Q: What surface does the binder cover on its target, the bacterial large ribosomal subunit protein uL10?

A: It covers a largely hydrophobic stretch of the C-terminal helices, edged with charged residues, and a neighbouring strand and loop. Structures and binding outcomes here are all computed; none is measured.

Q: These are the starting sequences.

Target: MNKEEKNIIIEELASNLQQYQYVYVTDSSKLTANSNNDLRKLLHKNGVKMQVIKNKFVHQALSRTDIEWGELKDTLVGTTALLFASNPKAPAIAIKEFRKKSDRPLLKGAYIDSGIFIGDDQLGTLVDLKTKEELVGEIIGLLRSPAINVISGLKSAGTTIAGLVKTLAEREN

Binder: DRERLIEEYEDAIRRAREAAEQLERVLRRLADPDSSDSLFDYMEAYRLARRINEYAEDAERIMEELERLD

A model of the two together, with the target as the first chain:
């Protein structure tokens, strides 16, 4: 691979790191070609883009961004596949589903809005993440509880909170 | 004791109001189009909403207990 080809790959990787809100780092070694294809299809179905990449290119791409991976950089050893997503739990759900019949991929870590998760034992935690939309919906449900009427006597606070939650619920993307 | 229940009721209401003030501040930051939002800020707002609901339920239970003493 010549210098120009390497630079194109690194620039595209840096662009992906800046475009996607959430990135997972996985070890997809020891999968057959058919299993890798099945994994890629499952990830695609869940809205997740998979990229198998050399660790040194990930380091170089990160250096071209303001993104701080901290300890997540230490997971860049051995075989690395990056999973890019706009849903914080979608890659974890796909990994867990695929792991029902396979020992791979292994989760090495994840970068979620500057939060850093390290290790395959974080898979359960990541599966349970809620989206921003789900969290707004849960907030609405809690604030509709009859018990909240005890607090509704604080007119300004209650009215203001309801208006703010409505604003967030109407903010799609 | 009636007096202790009244104090517990007032404490539950005070804590709910404090959590509501915190929730308003978090929601104002999230609603500001000029600030970046984070999944973790939405999680904080959710945690505060849960806390408000829990204190309000406590207050409701204490009021029911006070009504039985009359």
């Amino acid at each position: 691979m010549n210098k120009e080809e390497k630079n194109i790959i690194i620039e595209e990787l840096a662009s992906n790191l800046q475009q996607y809100q959430y990135v997972y780092v996985t070890d997809s070694s020891k999968l057959t070609a058919n299993s890798n294809n099945d994994l890629r299809k499952l990830l695609h179905k869940n809205g997740v883009k998979m990229q198998v990449i050399k660790n040194k290119f990930v380091h170089q791409a990160l250096s071209r961004t303001d993104i701080e991976w901290g300890e997540l950089k230490d997971t860049l050893v051995g075989t690395t596949a990056l999973l890019f997503a706009s849903n914080p739990k979608a890659p974890a759900i796909a990994i867990k589903e695929f792991r029902k019949k396979s020992d791979r991929p292994l989760l090495k870590g994840a970068y979620i809005d500057s939060g850093i998760f390290i290790g395959d034992d974080q898979l359960g935690t990541l599966v349970d993440l809620k989206t921003k939309e789900e969290l707004v919906g849960e907030i609405i449900g809690l604030l509709r509880s009859p018990a909240i009427n005890v607090i509704s006597g604080l007119k300004s606070a209650g009215t203001t909170i309801a208006g703010l939650v409505k604003t967030l619920a109407e903010r799609e993307n | 004791d009636r007096e202790r229940l009244i104090e517990e009721y007032e404490d539950a209401i005070r804590r709910a109001r404090e959590a509501a003030e915190q929730l308003e501040r978090v929601l104002r930051r999230l609603a500001d189009p000029d600030s970046s939002d984070s999944l973790f800020d939405y999680m904080e707002a959710y945690r505060l909403a849960r806390r408000i609901n829990e204190y309000a339920e406590d207050a409701e239970r204490i009021m029911e207990e006070l009504e039985r003493l009359d």

How do they meet?

A: The binder's first helix lies against target I161, L164 and L168, and its second runs from target F117 past L135, I139 and L142 to A147. The binder has 70 residues, so higher numbers always belong to the target. Substitutions are always in the binder, each mutant being built on the running best and compared with it.

Q: What comes of L to W at position 23, Y to V at position 42 and Y to T at position 46?

A: Predicted affinity is much lower. Originally L23 touches I161, while the tyrosines cover L135, V136, I139 and L142, with Y46 hydrogen bonding to E138. Shrinking both rings may remove too much surface, but the mutant cannot be placed reliably, so its contacts are unknown.

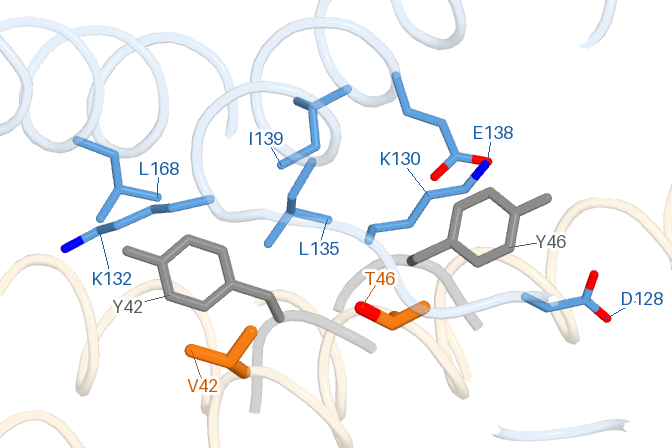
Y to T at position 46 and Y to V at position 42 near target K132, L135 and E138, with old side chains gray, new ones orange and target residues blue. These views use one predicted model apiece and draw its polar contacts as dashes; the discussion ignores those that don't recur across predictions.

Q: And R to Y at position 17, L to I at position 39 and Y to H at position 46?

A: These are predicted to improve binding, and the mutant becomes the running best. Y17 lies against L154, which arginine only grazes, and hydrogen bonds to the V150 backbone. I39 keeps a backbone bond with D113 and adds F117 and L135 as nonpolar partners. H46 retains the hydrogen bond to E138. Any of them could contribute.

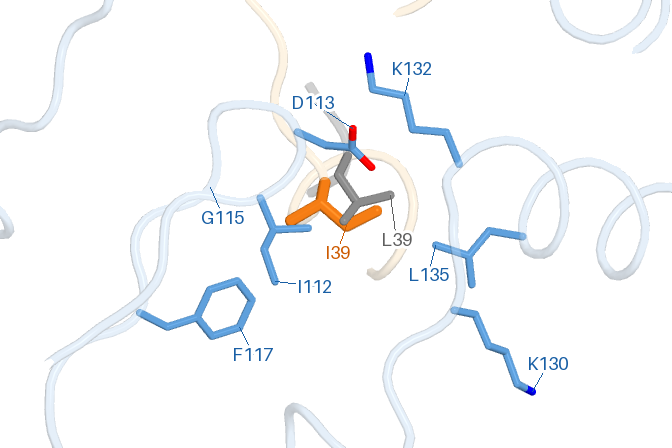
L to I at position 39, beside target D113, F117 and K132.

Q: What about L to Q at position 30, A to G at position 31 and R to Y at position 50?

A: Predicted affinity is lower. Q30 keeps leucine's contacts with L168 and R171, G31 remains marginal, and Y50 gains contact with L142. A polar group beside L168, or a glycine loosening the helix, may outweigh that gain.

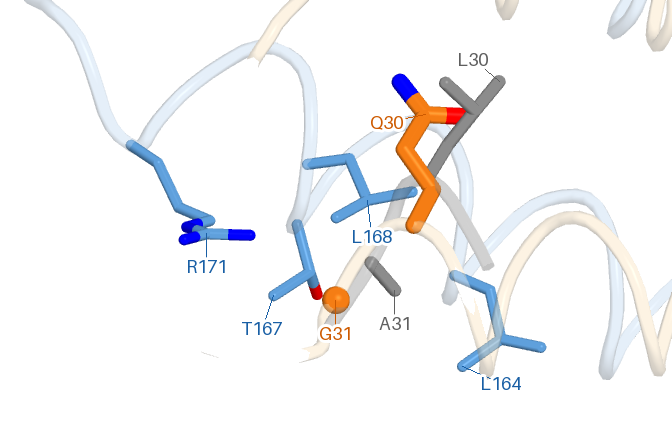
L to Q at position 30 and A to G at position 31, near target L168 and R171.

Q: How do A to L at position 31, D to Y at position 34 and F to K at position 40 fare?

A: Predicted affinity is higher, and all three carry forward into the new running best. L31 rests on L164, T167 and L168, plausibly filling space that alanine leaves empty. K40 keeps phenylalanine's contacts with G115 and F117 and adds a hydrogen bond to the I116 backbone. Position 34 has no lasting contact either way. Their separate effects are unknown.

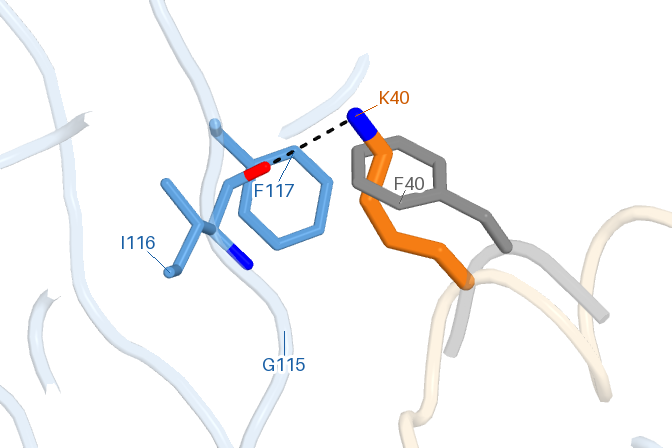
F to K at position 40, alongside target G115, I116 and F117.

Q: What follows from L to Q at position 27, D to N at position 37 and A to M at position 49?

A: They are predicted to impair binding severely. Q27 loses leucine's contacts with I161 and V165, and N37 loses the salt bridges to K132 and R171. M49 reaches beyond I139, L142 and L143 to I161 and L164, perhaps crowding the first helix, whose contacts rearrange.

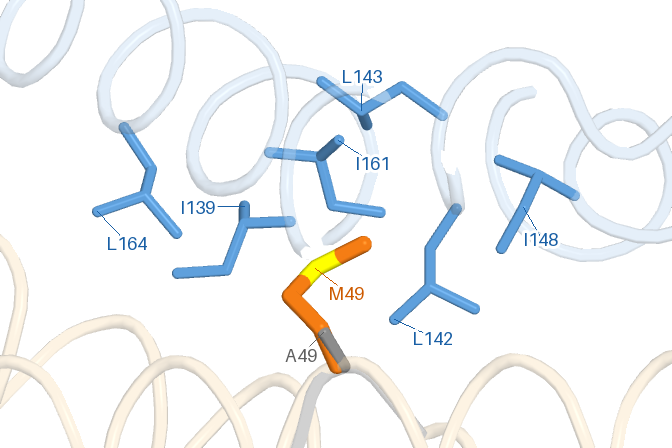
A to M at position 49, among target I139, L142, L143 and I161.

Q: Take A to M at position 20, I to E at position 39 and E to F at position 60.

A: Predicted affinity is far lower. M20 gains contact with L154, A157 and I161, and F60 with V150. But E39 gives up isoleucine's backbone bond to D113 and its contact with F117, and brings a negative charge close to D113, a plausible source of repulsion.

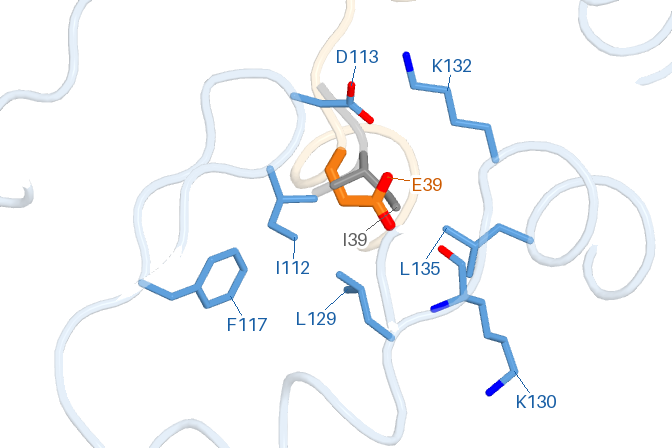
I to E at position 39, near target I112, D113 and F117.

Q: And I to M at position 13, E to N at position 24 and M to I at position 43?

A: The combination is predicted to impair binding. M13 meets V150 more fully, and I43 keeps methionine's partners, F117 and L129. N24 only brushes T160, where glutamate rests against it. These modest changes do not clearly explain the result.

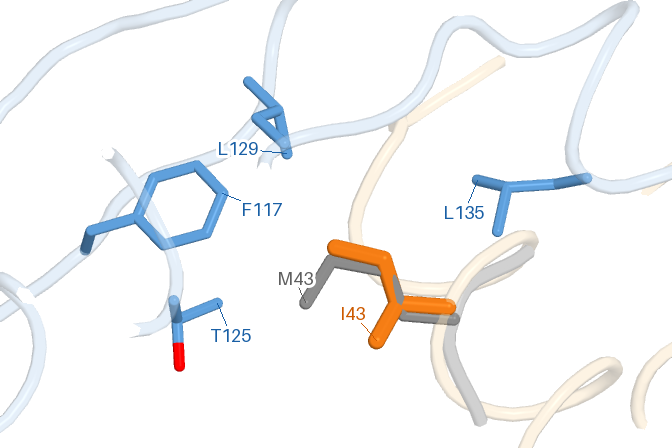
M to I at position 43, beside target F117 and L129.

Q: What about I to V at position 13, R to M at position 28 and R to M at position 50?

A: Predicted affinity is about the same, so the running best stays. V13 meets I151 instead of skimming V150, M28 keeps the L164 contact, and M50 settles against L142. Neither arginine's charge appears essential.

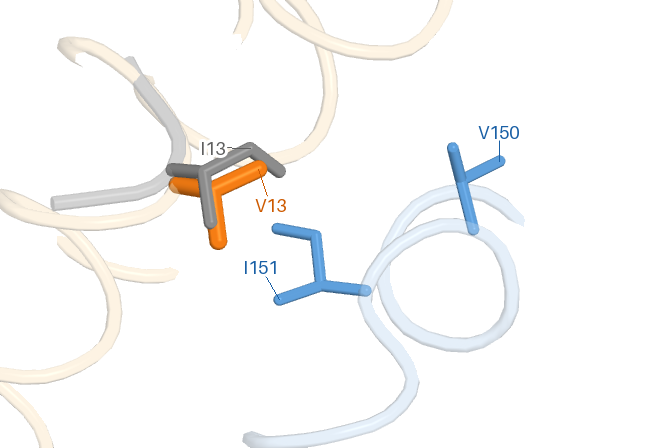
I to V at position 13, near target V150 and I151.

Q: How about L to V at position 31, I to L at position 39 and E to K at position 57?

A: Predicted affinity is sharply lower. V31 keeps leucine's partners, and position 57 stays barely within reach of A147. L39 loses D113 and F117, touching L129 and K132 instead, and binder S38 loses its bond to S114. Isoleucine's shape may suit this site better, though that substitution is not isolated.

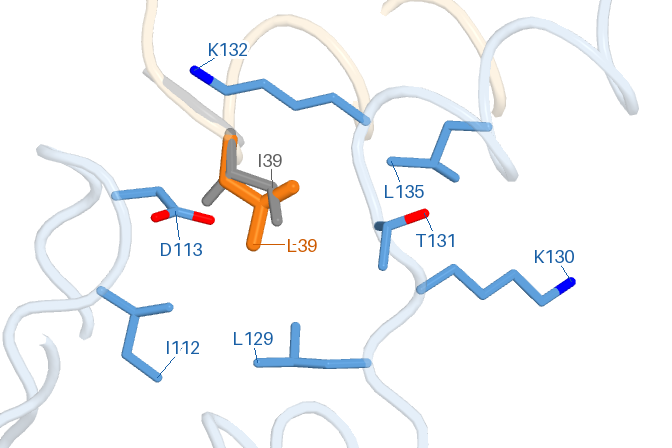
I to L at position 39, near target D113, L129 and K132.

Q: What happens with I to L at position 13, A to M at position 16 and A to G at position 56?

A: Predicted binding is essentially unchanged. L13 loses a faint contact with V150, M16 gains a fuller one with I151, and G56 largely withdraws from A147 and I148. These changes may be minor or may cancel.

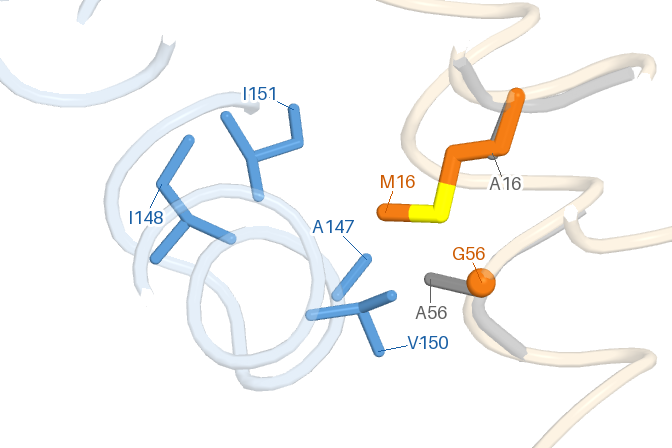
A to G at position 56 and A to M at position 16, near target A147, I148 and I151.

Q: And L to W at position 30, K to R at position 40 and A to G at position 59?

A: Predicted affinity is lower. W30 keeps L168 and R171, but its bulk may disturb neighbouring L31, which loses L164 and T167. R40 hydrogen bonds to Q122 instead of the I116 backbone and leaves G115. Position 59 stays clear of the target.

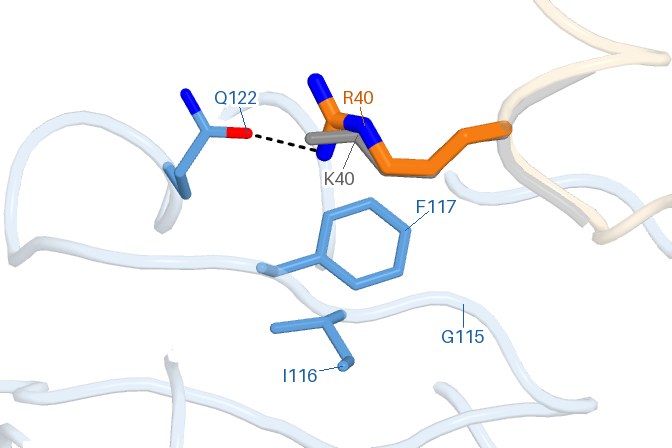
K to R at position 40, near target I116, F117 and Q122.

Q: What of A to M at position 16, R to V at position 28 and D to S at position 37?

A: These are predicted to impair binding greatly. The binder shifts: M16 meets V150, V28 loses L164, S37 loses K132 and R171, and L27 moves from L164 and V165 to V136 and I139. M16 is tolerated in an earlier mutant, so suspicion falls more on the other substitutions.

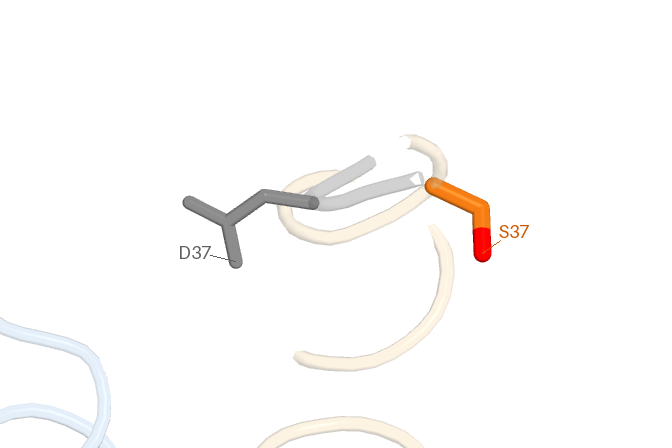
D to S at position 37, with the old binder laid onto the new pose and no target residue close enough to draw.

Q: How do L to M at position 30, D to E at position 37 and M to D at position 43 compare?

A: Predicted affinity is lower. M30 preserves leucine's contacts, while E37 keeps the R171 salt bridge but loses K132. D43 abandons F117 and L129, a hydrophobic patch that probably suits a short, charged side chain poorly.

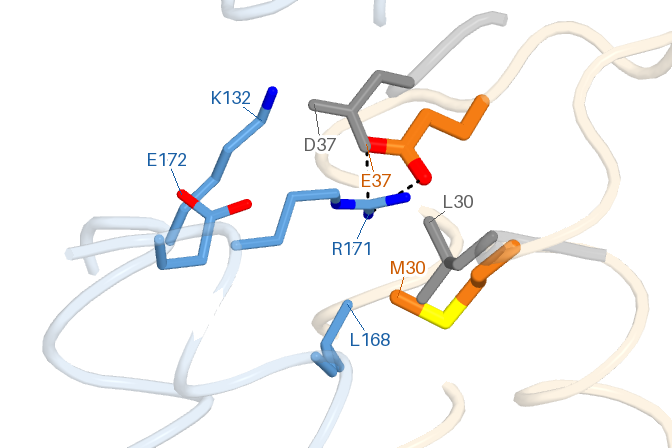
D to E at position 37 and L to M at position 30, near target K132, L168 and R171.

Q: Consider E to D at position 24, R to F at position 50 and A to M at position 59.

A: They are predicted to impair binding. The shorter D24 no longer reaches T160, F50 loses arginine's faint contact with L142, and binder N53 loses its hydrogen bond to S145. M59 newly touches V150, apparently without compensating.

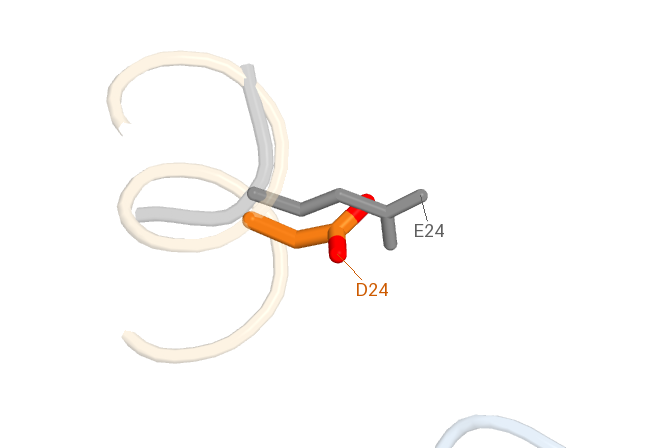
E to D at position 24, with the old binder laid onto the new pose and no target residue near enough to show.

Q: And Y to Q at position 42, A to L at position 56 and E to F at position 60?

A: Predicted affinity is much lower, and no dependable pose emerges. In the running best, Y42 spans K132, L135, V136 and L168 and hydrogen bonds to R171 and E172, so losing its ring could be costly. L56 might also crowd A147 and I148, while F60 replaces a glutamate that hardly reaches A147.

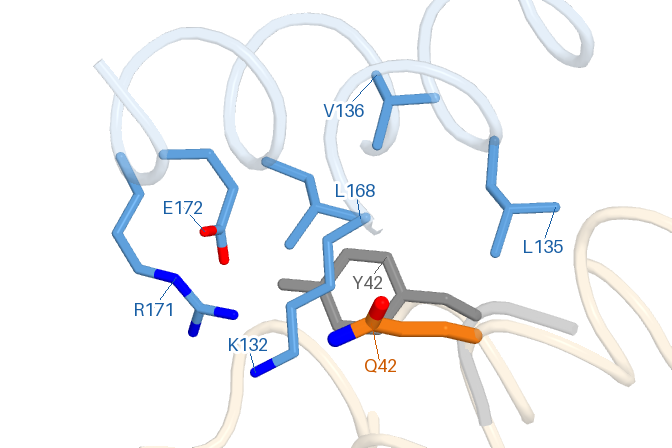
Y to Q at position 42, laid onto the earlier design's pose near target L135, V136, R171 and E172.

Q: What about Y to F at position 17, N to H at position 53 and E to L at position 60?

A: Predicted affinity holds about level. F17 still covers L154, suggesting that the hydroxyl is dispensable. H53 preserves the L142 contact and the hydrogen bond to S145. L60 settles on A147 and V150 without a net gain.

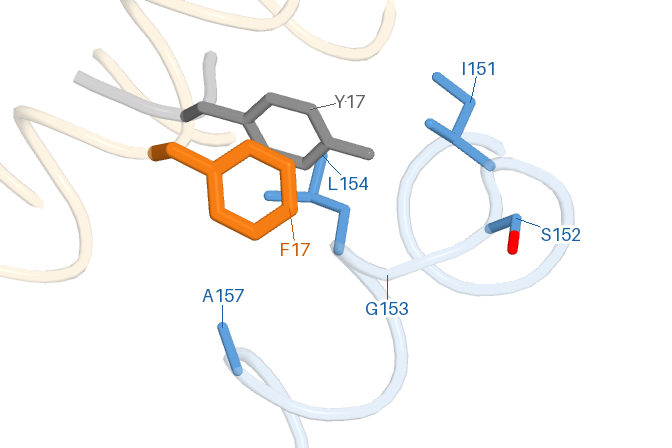
Y to F at position 17, beside target G153 and L154.

Q: And I to A at position 13, L to I at position 30 and D to A at position 37?

A: Predicted binding changes little. A13 remains peripheral, and I30 keeps L168 and R171. A37 loses the salt bridges to K132 and R171, but also removes a negative charge near E172. Those bridges therefore seem dispensable, and their loss alone cannot readily explain the other outcomes involving position 37.

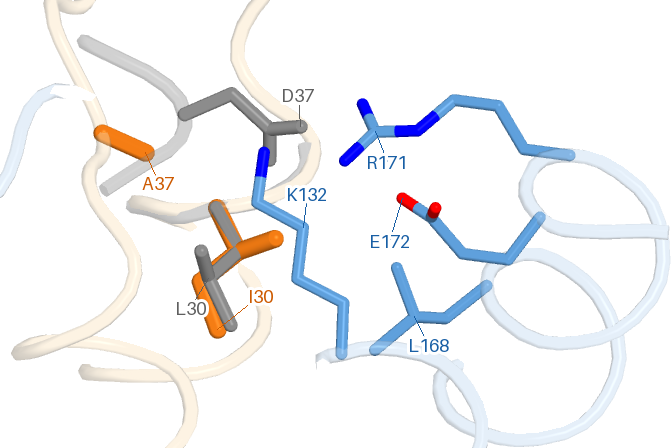
D to A at position 37 and L to I at position 30, near target K132, R171 and E172.

Q: Which design is best overall?

A: It is the one carrying Y17, L31, Y34, I39, K40 and H46. Its predicted affinity is much higher than the starting design's, and its interface is modelled with confidence.

Sequence: DRERLIEEYEDAIRRAYEAAEQLERVLRRLLDPYSSDSIKDYMEAHRLARRINEYAEDAERIMEELERLD

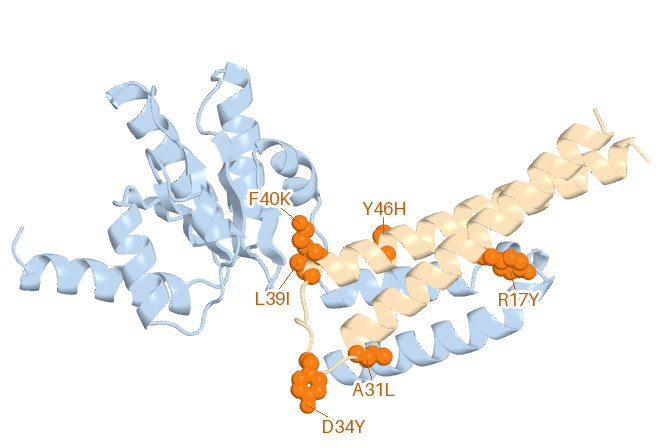
The whole final complex, with the target pale blue, the binder pale orange and side chains that differ from the start as orange spheres.

Q: What does this target want from a binder?

A: The predictions favor hydrophobic coverage of its helices: leucines at binder positions 23, 27 and 31 and leucine or isoleucine at 30, along target I161 to L168, with an aromatic ring at 17 against L154. On the second helix, they favor Y42 across L135, V136 and L168, a small A49 against I139 and L142, and hydrogen bonding side chains at 46 and 53 for E138 and S145. Around target D113 and F117, they favor I39, K40 and M43, combining nonpolar contact with bonds to the target's backbone.

They disfavor acids at 39 or 43, polar residues at 27, shortening E24, removing the ring at 42 and adding bulk at 30 or 49. Position 13 appears tolerant, and extra contacts near V150 bring no clear benefit. Since substitutions always come in groups, each preference remains an inference.